# A minibinder against a nuclear transport factor 2 family protein

The binder covers a patch of β-sheet and the ends of two neighbouring helices on a nuclear transport factor 2 family protein from Gammaproteobacteria. Exposed hydrophobic side chains lie among polar ones here, with acidic residues around the rim. All the structures and binding outcomes that follow are computed predictions, not measurements.

Target sequence: MTEKNNLIIAQTLLQRLADAPSALSVCELFAEDVLWNIPGNEAAYPWIGKQRGKGAVTQFISESGKRLQRTHFEVHDILANERRAMIYGELAAIDLVTEKSMVTPFVITLDISNGLINSFLMMENSVAVSEASQVVPNRKP

Starting binder, 72 residues: SEELVFEFALFLHRALKRASEGEIGAVVRFFFRLARLLARRYGNEDFVRVVRQYVANRYGPDSRYYRYAISN

Binder helix 1 lies across the target's T71, I94, L96, E99 and S101, while helix 3 runs past target H72 and Q69 toward G65 and A20. Edits always name binder residues, and each step starts from the running best.

## Helix 1 and the sheet face

Step 1 is E2R+A26R. Binder E2 only grazes target H72, and A26, in helix 2, has no lasting contact with the target. The predicted binding verdict on E2R+A26R: improved, so both edits carry forward. R2 rests against H72 and forms a salt bridge with target E90, and binder N57 gains a hydrogen bond to the target's G65 backbone. R26 stays off the interface. Reversing a negative charge near E90 is the likeliest benefit, though the edits are not tested separately.

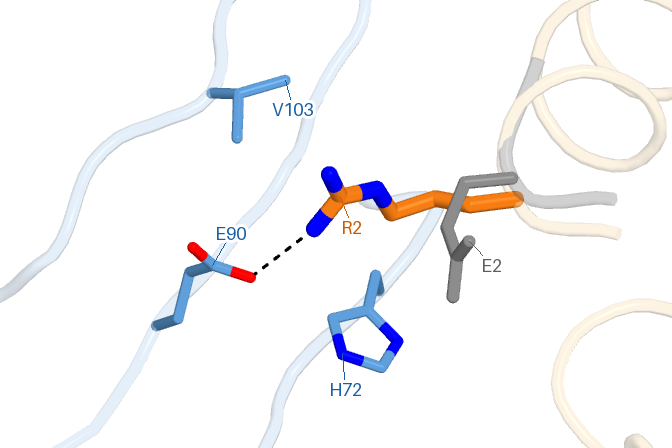
E2R beside target H72, E90 and V103, with the old side chain gray, the new one orange and target residues blue. Here and below, any dashes link polar atoms that lie close in one sampled model; the text counts only contacts that most of the models share.

Step 2, F6Y+L10Y, changes two residues that share target I94, with F6 also covering target S101 and L10 reaching E99. Predicted affinity falls relative to the running best. Y10 keeps the leucine's partners, but Y6 only skims T71 and I94. On helix 3, D46 loses its hydrogen bond to target H72 and V50 leaves T71, so the added bulk may disturb how both helices sit.

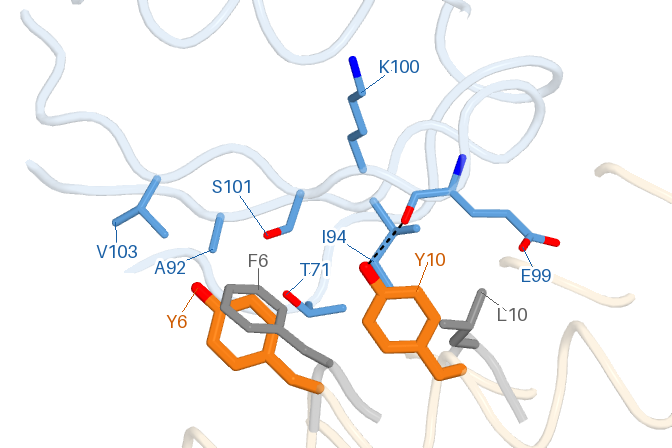
F6Y+L10Y among target T71, I94, E99 and S101.

Step 3, R2A+F6R, replaces the arginine on target H72 and E90 and the ring on I94 and S101. The variant is predicted to be a far weaker binder than the running best. It cannot be placed reliably on the target; giving up a salt bridge and aromatic packing together may be too much.

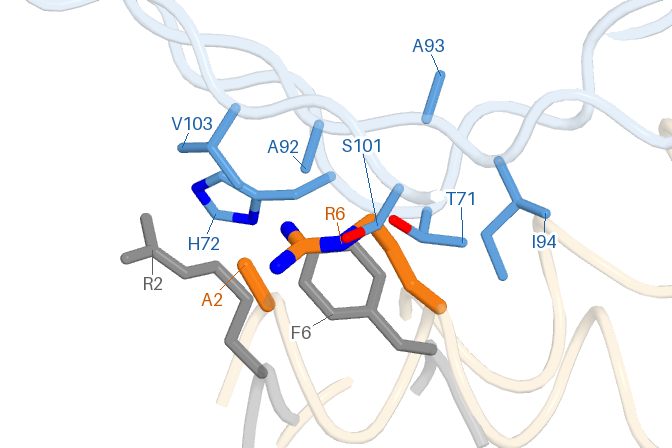
R2A+F6R laid onto the earlier pose, near target H72, I94 and S101.

Step 4 is F6R+F32R. F6 lies on target I94 and S101, whereas F32, in helix 2, is off the interface. The computed verdict on binding: much worsened. The binder sits in a different pose, with neither new arginine engaging the target. A charge at position 32 might unsettle the binder's own packing, but that is conjecture.

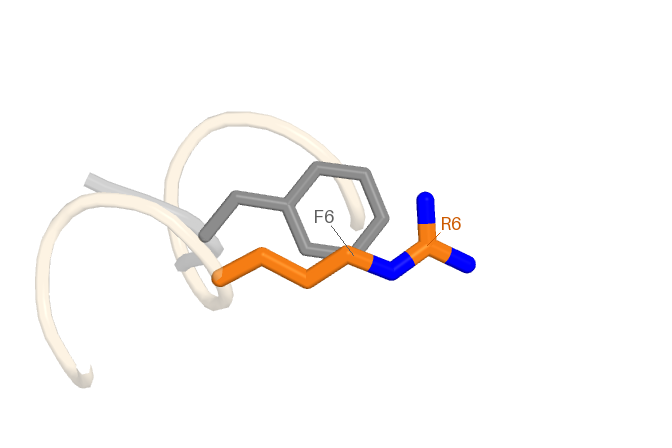
F6R with the old binder laid onto the new pose, and no target residue near enough to draw.

Step 5, R2H+F6S, again changes the residues facing target H72 and E90, and I94 and S101. Expected affinity stays about level, and the running best is kept. H2 leans on target H72 and A92, while S6 hydrogen-bonds to T71 and still touches I94. Binder R14 adds packing against target E99, but the E90 salt bridge goes, and binder D46, V50 and Y54 each give up contact. The gains and losses plausibly cancel.

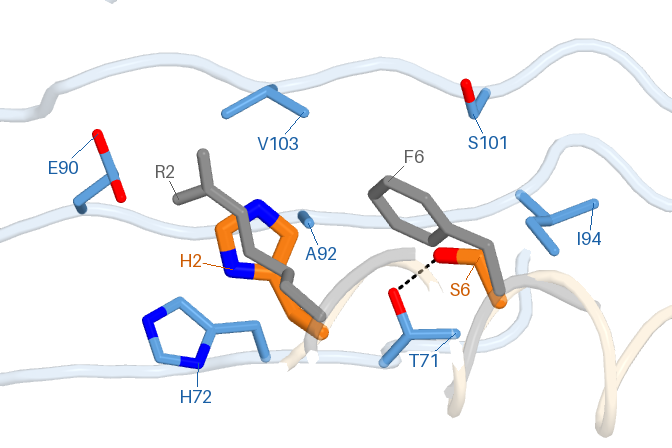
R2H+F6S with target T71, H72, E90, A92 and I94.

## Where both helices meet the Q69–H72 strand

Step 6 is V50N+Q53T, on helix 3. V50 sits against target Q69 and T71; Q53 touches target D19 and hydrogen-bonds to Q69 and the A18 backbone. This variant is modelled as a much weaker binder than the running best. No dependable pose emerges. Threonine is probably too short to span the glutamine's partners, and asparagine may be a poor substitute for valine's nonpolar surface.

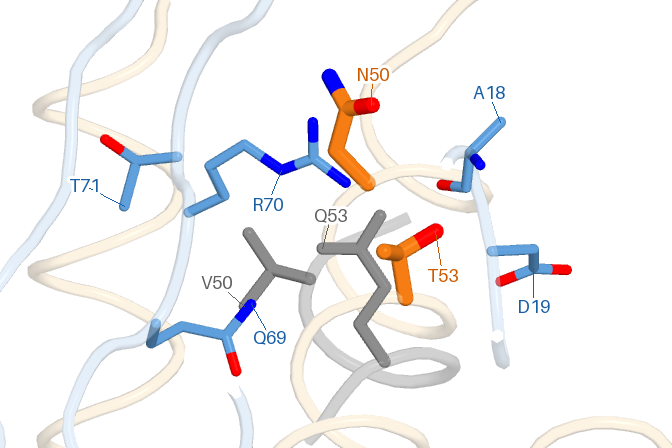
V50N+Q53T laid onto the earlier pose, near target A18, D19, Q69 and T71.

Step 7, R2M+V5I, alters the arginine paired with target E90 and the valine resting on target T71. The predicted verdict: binding is greatly worsened. The binder's placement becomes uncertain. Methionine cannot form the salt bridge, and isoleucine may crowd T71; either could contribute.

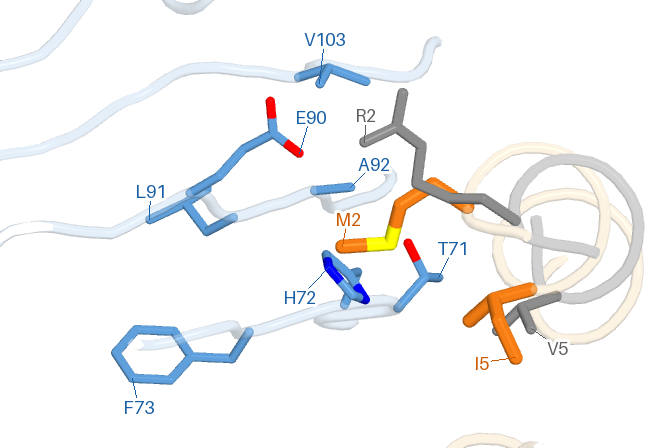
R2M+V5I laid onto the earlier pose, near target T71, H72 and E90.

Step 8 is F6L+Q53R, changing the ring on target I94 and S101 and the glutamine between target A18, D19 and Q69. Computed affinity falls far below that of the running best. The pose shifts, although L6 keeps the ring's partners and adds T71. R53 now lies against target R70, so repulsion between like charges and the loss of the glutamine's hydrogen bonds are the likely problems.

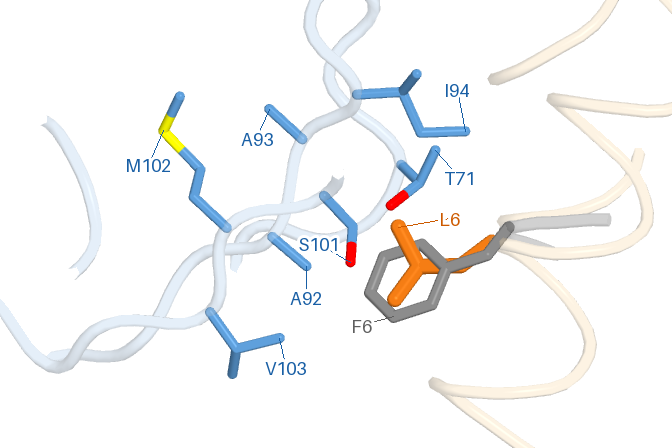
F6L against target T71, I94 and S101.

Step 9 is F6R+L37R. F6 covers target I94 and S101, and L37, in helix 2, makes no persistent target contact. The variant is predicted to be a stronger binder than the running best, and replaces it. R6 lies on the same two residues, presumably using the nonpolar stretch of its side chain, while R37 stays clear of the target. The contacts do not explain the gain. Given steps 3 and 4, the outcome with F6R evidently depends on the accompanying edit.

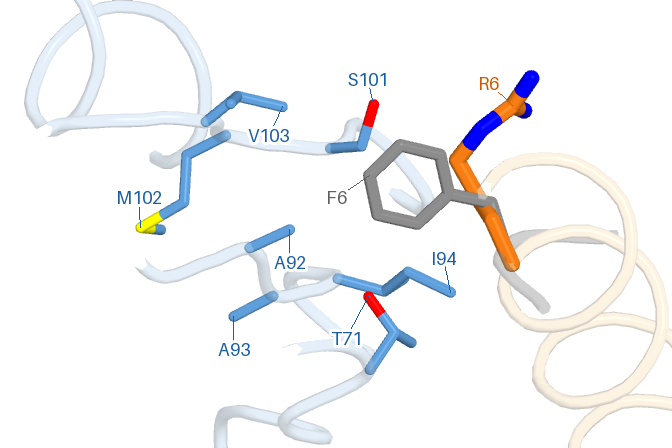
F6R against target T71, I94 and S101.

Step 10 is R49W+Q53P. R49 brushes target D19, and in the current running best Q53 hydrogen-bonds to both D19 and Q69. The modelled binding verdict: sharply worsened. W49 settles against D19, and binder V50 gains a backbone hydrogen bond to Q69, but P53 holds nothing on the target. Proline lacks the glutamine's amide and may also distort helix 3.

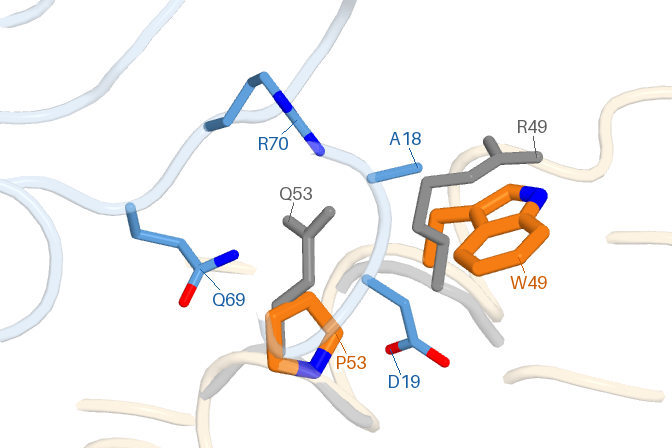
R49W+Q53P near target A18, D19, Q69 and R70.

## The acidic rim and the L96–Q69 edge

Step 11 is R2A+L16A. By now R2 hydrogen-bonds to target H72 and forms salt bridges with E74 and E90, while L16 is outside the interface. Predicted affinity falls relative to the running best. Neither alanine engages the target. Losing the arginine's interactions is a natural explanation, although L16A could also loosen the binder's fold.

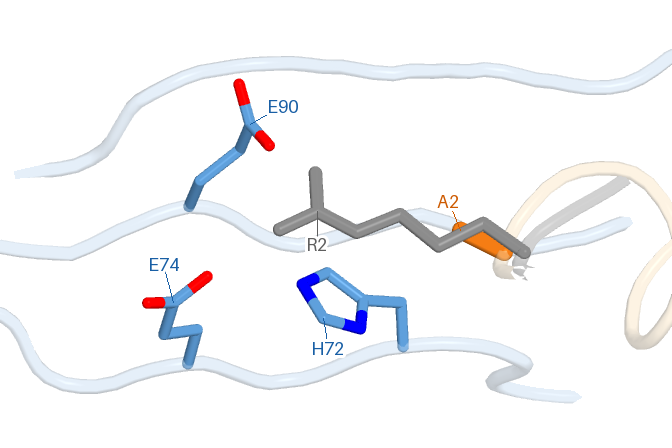
R2A beside target H72, E74 and E90.

Step 12, R14E+D46E, changes an arginine paired with target E99 and an aspartate now only in glancing contact with target T71 and H72. The variant is expected to bind far more weakly than the running best. It has no trustworthy pose, but E14 would face E99 in the earlier arrangement, probably turning attraction into repulsion. The share due to D46E is unknown.

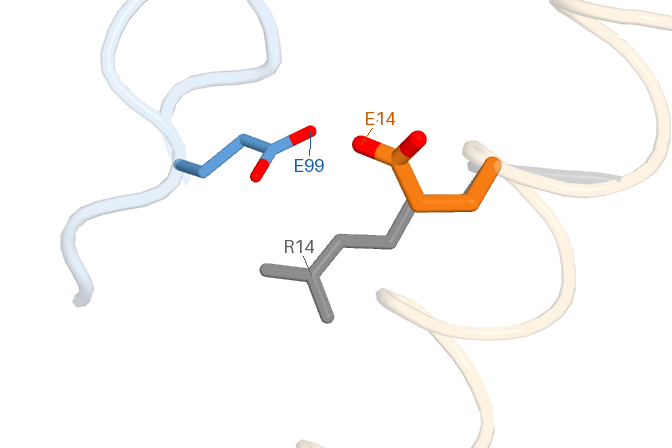
R14E laid onto the earlier pose, beside target E99.

Step 13, R6Y+R37L, replaces the arginine on target I94 and S101 and restores the original leucine at a site away from the target. The computed verdict: binding is worsened. Y6 keeps both partners and L37 stays off the interface, while binder A56 loses its contact with target A20. That distant change suggests altered seating, but does not reveal which edit is responsible.

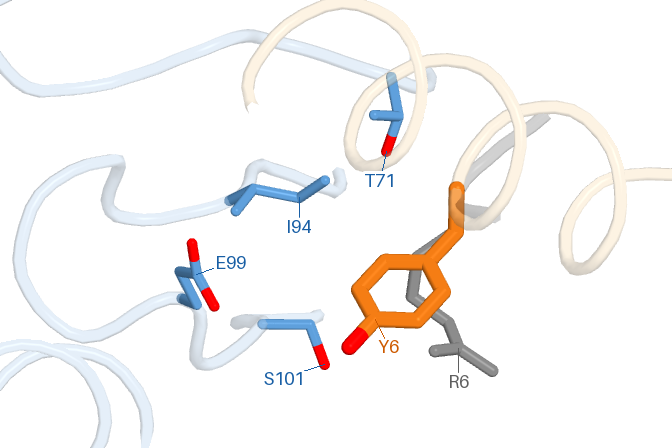
R6Y among target T71, I94, E99 and S101.

Step 14 is H13N+Y54S. Both old rings lie against target L96; H13 also hydrogen-bonds to the L96 backbone, and Y54 covers target Q69 while bonding to it through its own backbone. Modelled affinity drops steeply from the running best. N13 still touches L96 but loses the hydrogen bond, S54 hardly reaches Q69, and binder K17 loses a salt bridge to target E99. The smaller side chains probably leave this edge poorly covered.

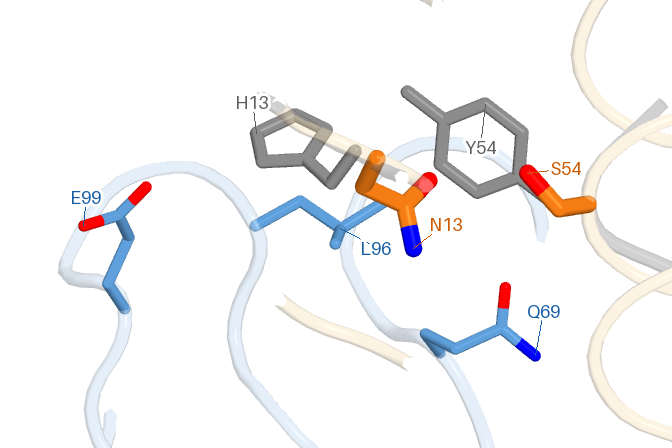
H13N+Y54S around target Q69, L96 and E99.

Step 15, V50F+Q53N, changes the valine on target Q69 and the glutamine bonded to target D19 and Q69. This is predicted to be a far weaker binder than the running best. F50 stays on Q69, but N53 merely brushes it, and binder A56 comes off target A20. Asparagine offers the same amide on a side chain one carbon shorter, so reach seems to matter, though the bulk of F50 may contribute.

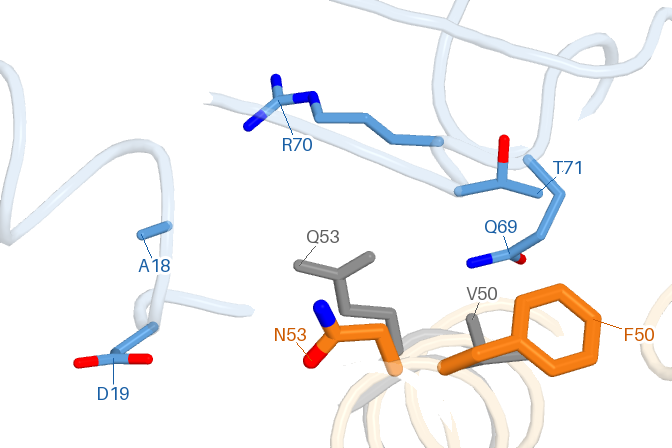
V50F+Q53N near target D19, Q69 and T71.

## Helix 1 and the body of the binder

Step 16 is R14L+P61L. R14 pairs with target E99, and P61, in a loop, lightly touches target A20. The predicted binding verdict: much worsened. The complex is too uncertain for contacts to be read. Leucine cannot keep the salt bridge, and removing the proline may make the loop more mobile.

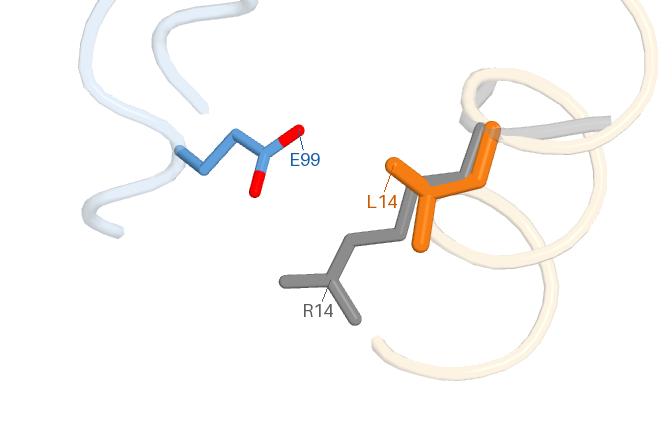
R14L laid onto the earlier pose, beside target E99.

Step 17, R2P+R6A, replaces the arginine at target H72, E74 and E90 and the one across I94 and S101. Expected affinity falls relative to the running best. P2 has no lasting hold on the target, and A6 retains I94 but not S101. The start of helix 1 probably suffers from losing both charge pairing and covered surface.

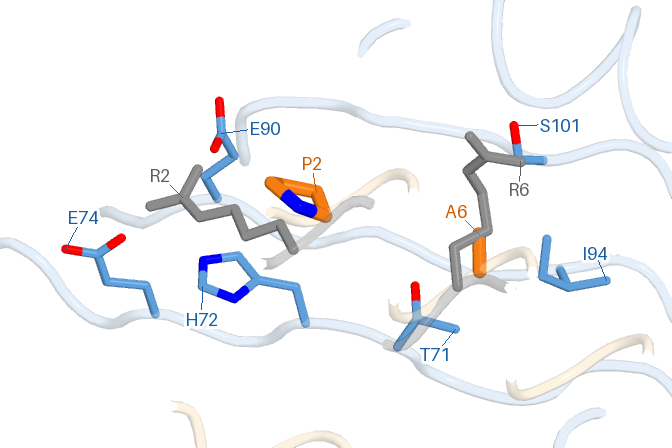
R2P+R6A with target H72, E74, E90, I94 and S101.

Step 18 is L10K+R14H. L10 lies on target I94 and E99, next to the salt bridge between R14 and E99. The variant is computed to be a much weaker binder than the running best. It adopts another pose, with H14 against target L121 and K10 unengaged. Placing a charge beside I94 while removing the arginine may make the original site unattractive.

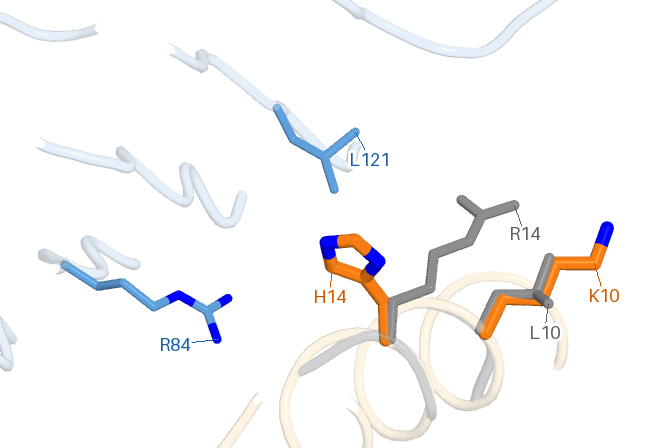
L10K+R14H with the old binder laid onto the new pose, near target R84 and L121.

Step 19, F11A+F32A, trims phenylalanines in helices 1 and 2, neither in sustained contact with the target. The modelled binding verdict: improved, and both edits are kept. The alanines do not engage the target either, so contacts cannot account for the result. A change in how the binder's helices fit together is one possibility.

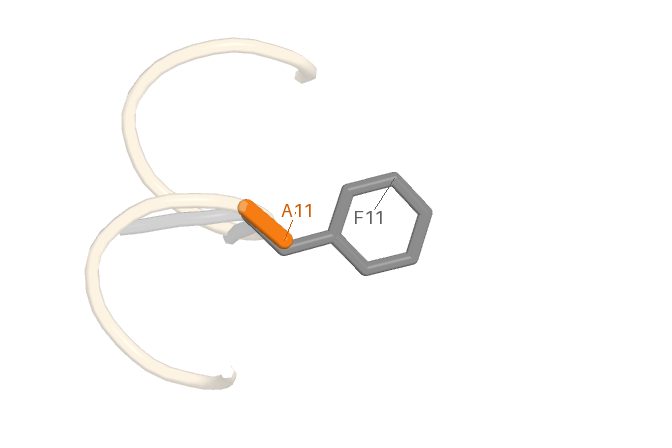
F11A, with no target residue near enough to draw.

## The whole interface

The best design overall comes from step 19 and carries E2R+F6R+F11A+A26R+F32A+L37R. It is predicted to bind far better than the starting design, and its interface is modelled with confidence.

Final binder: SRELVREFALALHRALKRASEGEIGRVVRFFARLARRLARRYGNEDFVRVVRQYVANRYGPDSRYYRYAISN

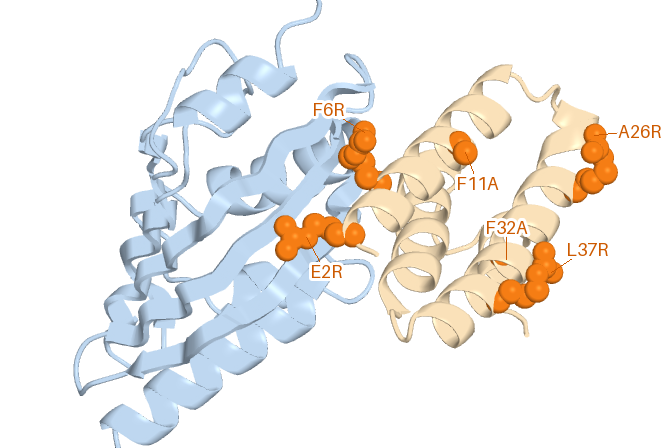
The final complex, with the target pale blue, the binder pale orange and side chains that differ from the start as orange spheres.

Because every step pairs two edits, preferences at single positions remain inferences. On helix 1, the predictions favor positive charges flanking a nonpolar middle: binder R2 pairs with target E90, and binder R14 and K17 with target E99. Between them, V5 rests on target T71, and L10 and R6 cover target I94. Position 6 accommodates phenylalanine, serine or arginine in the right company, while both tyrosine variants lose ground.

At the target's L96 and Q69, the predictions favor the rings of binder H13 and Y54, a compact valine at 50, and a glutamine at 53 long enough to hydrogen-bond to Q69. Binder D46 and N57 add hydrogen bonds to target H72 and G65.

The predictions argue against replacing R14, exchanging R2 for a nonpolar residue, shortening Q53 or putting a positive charge beside target R70. They also give reason to explore beyond the contact surface, since every predicted improvement includes an edit in helix 2, away from the target.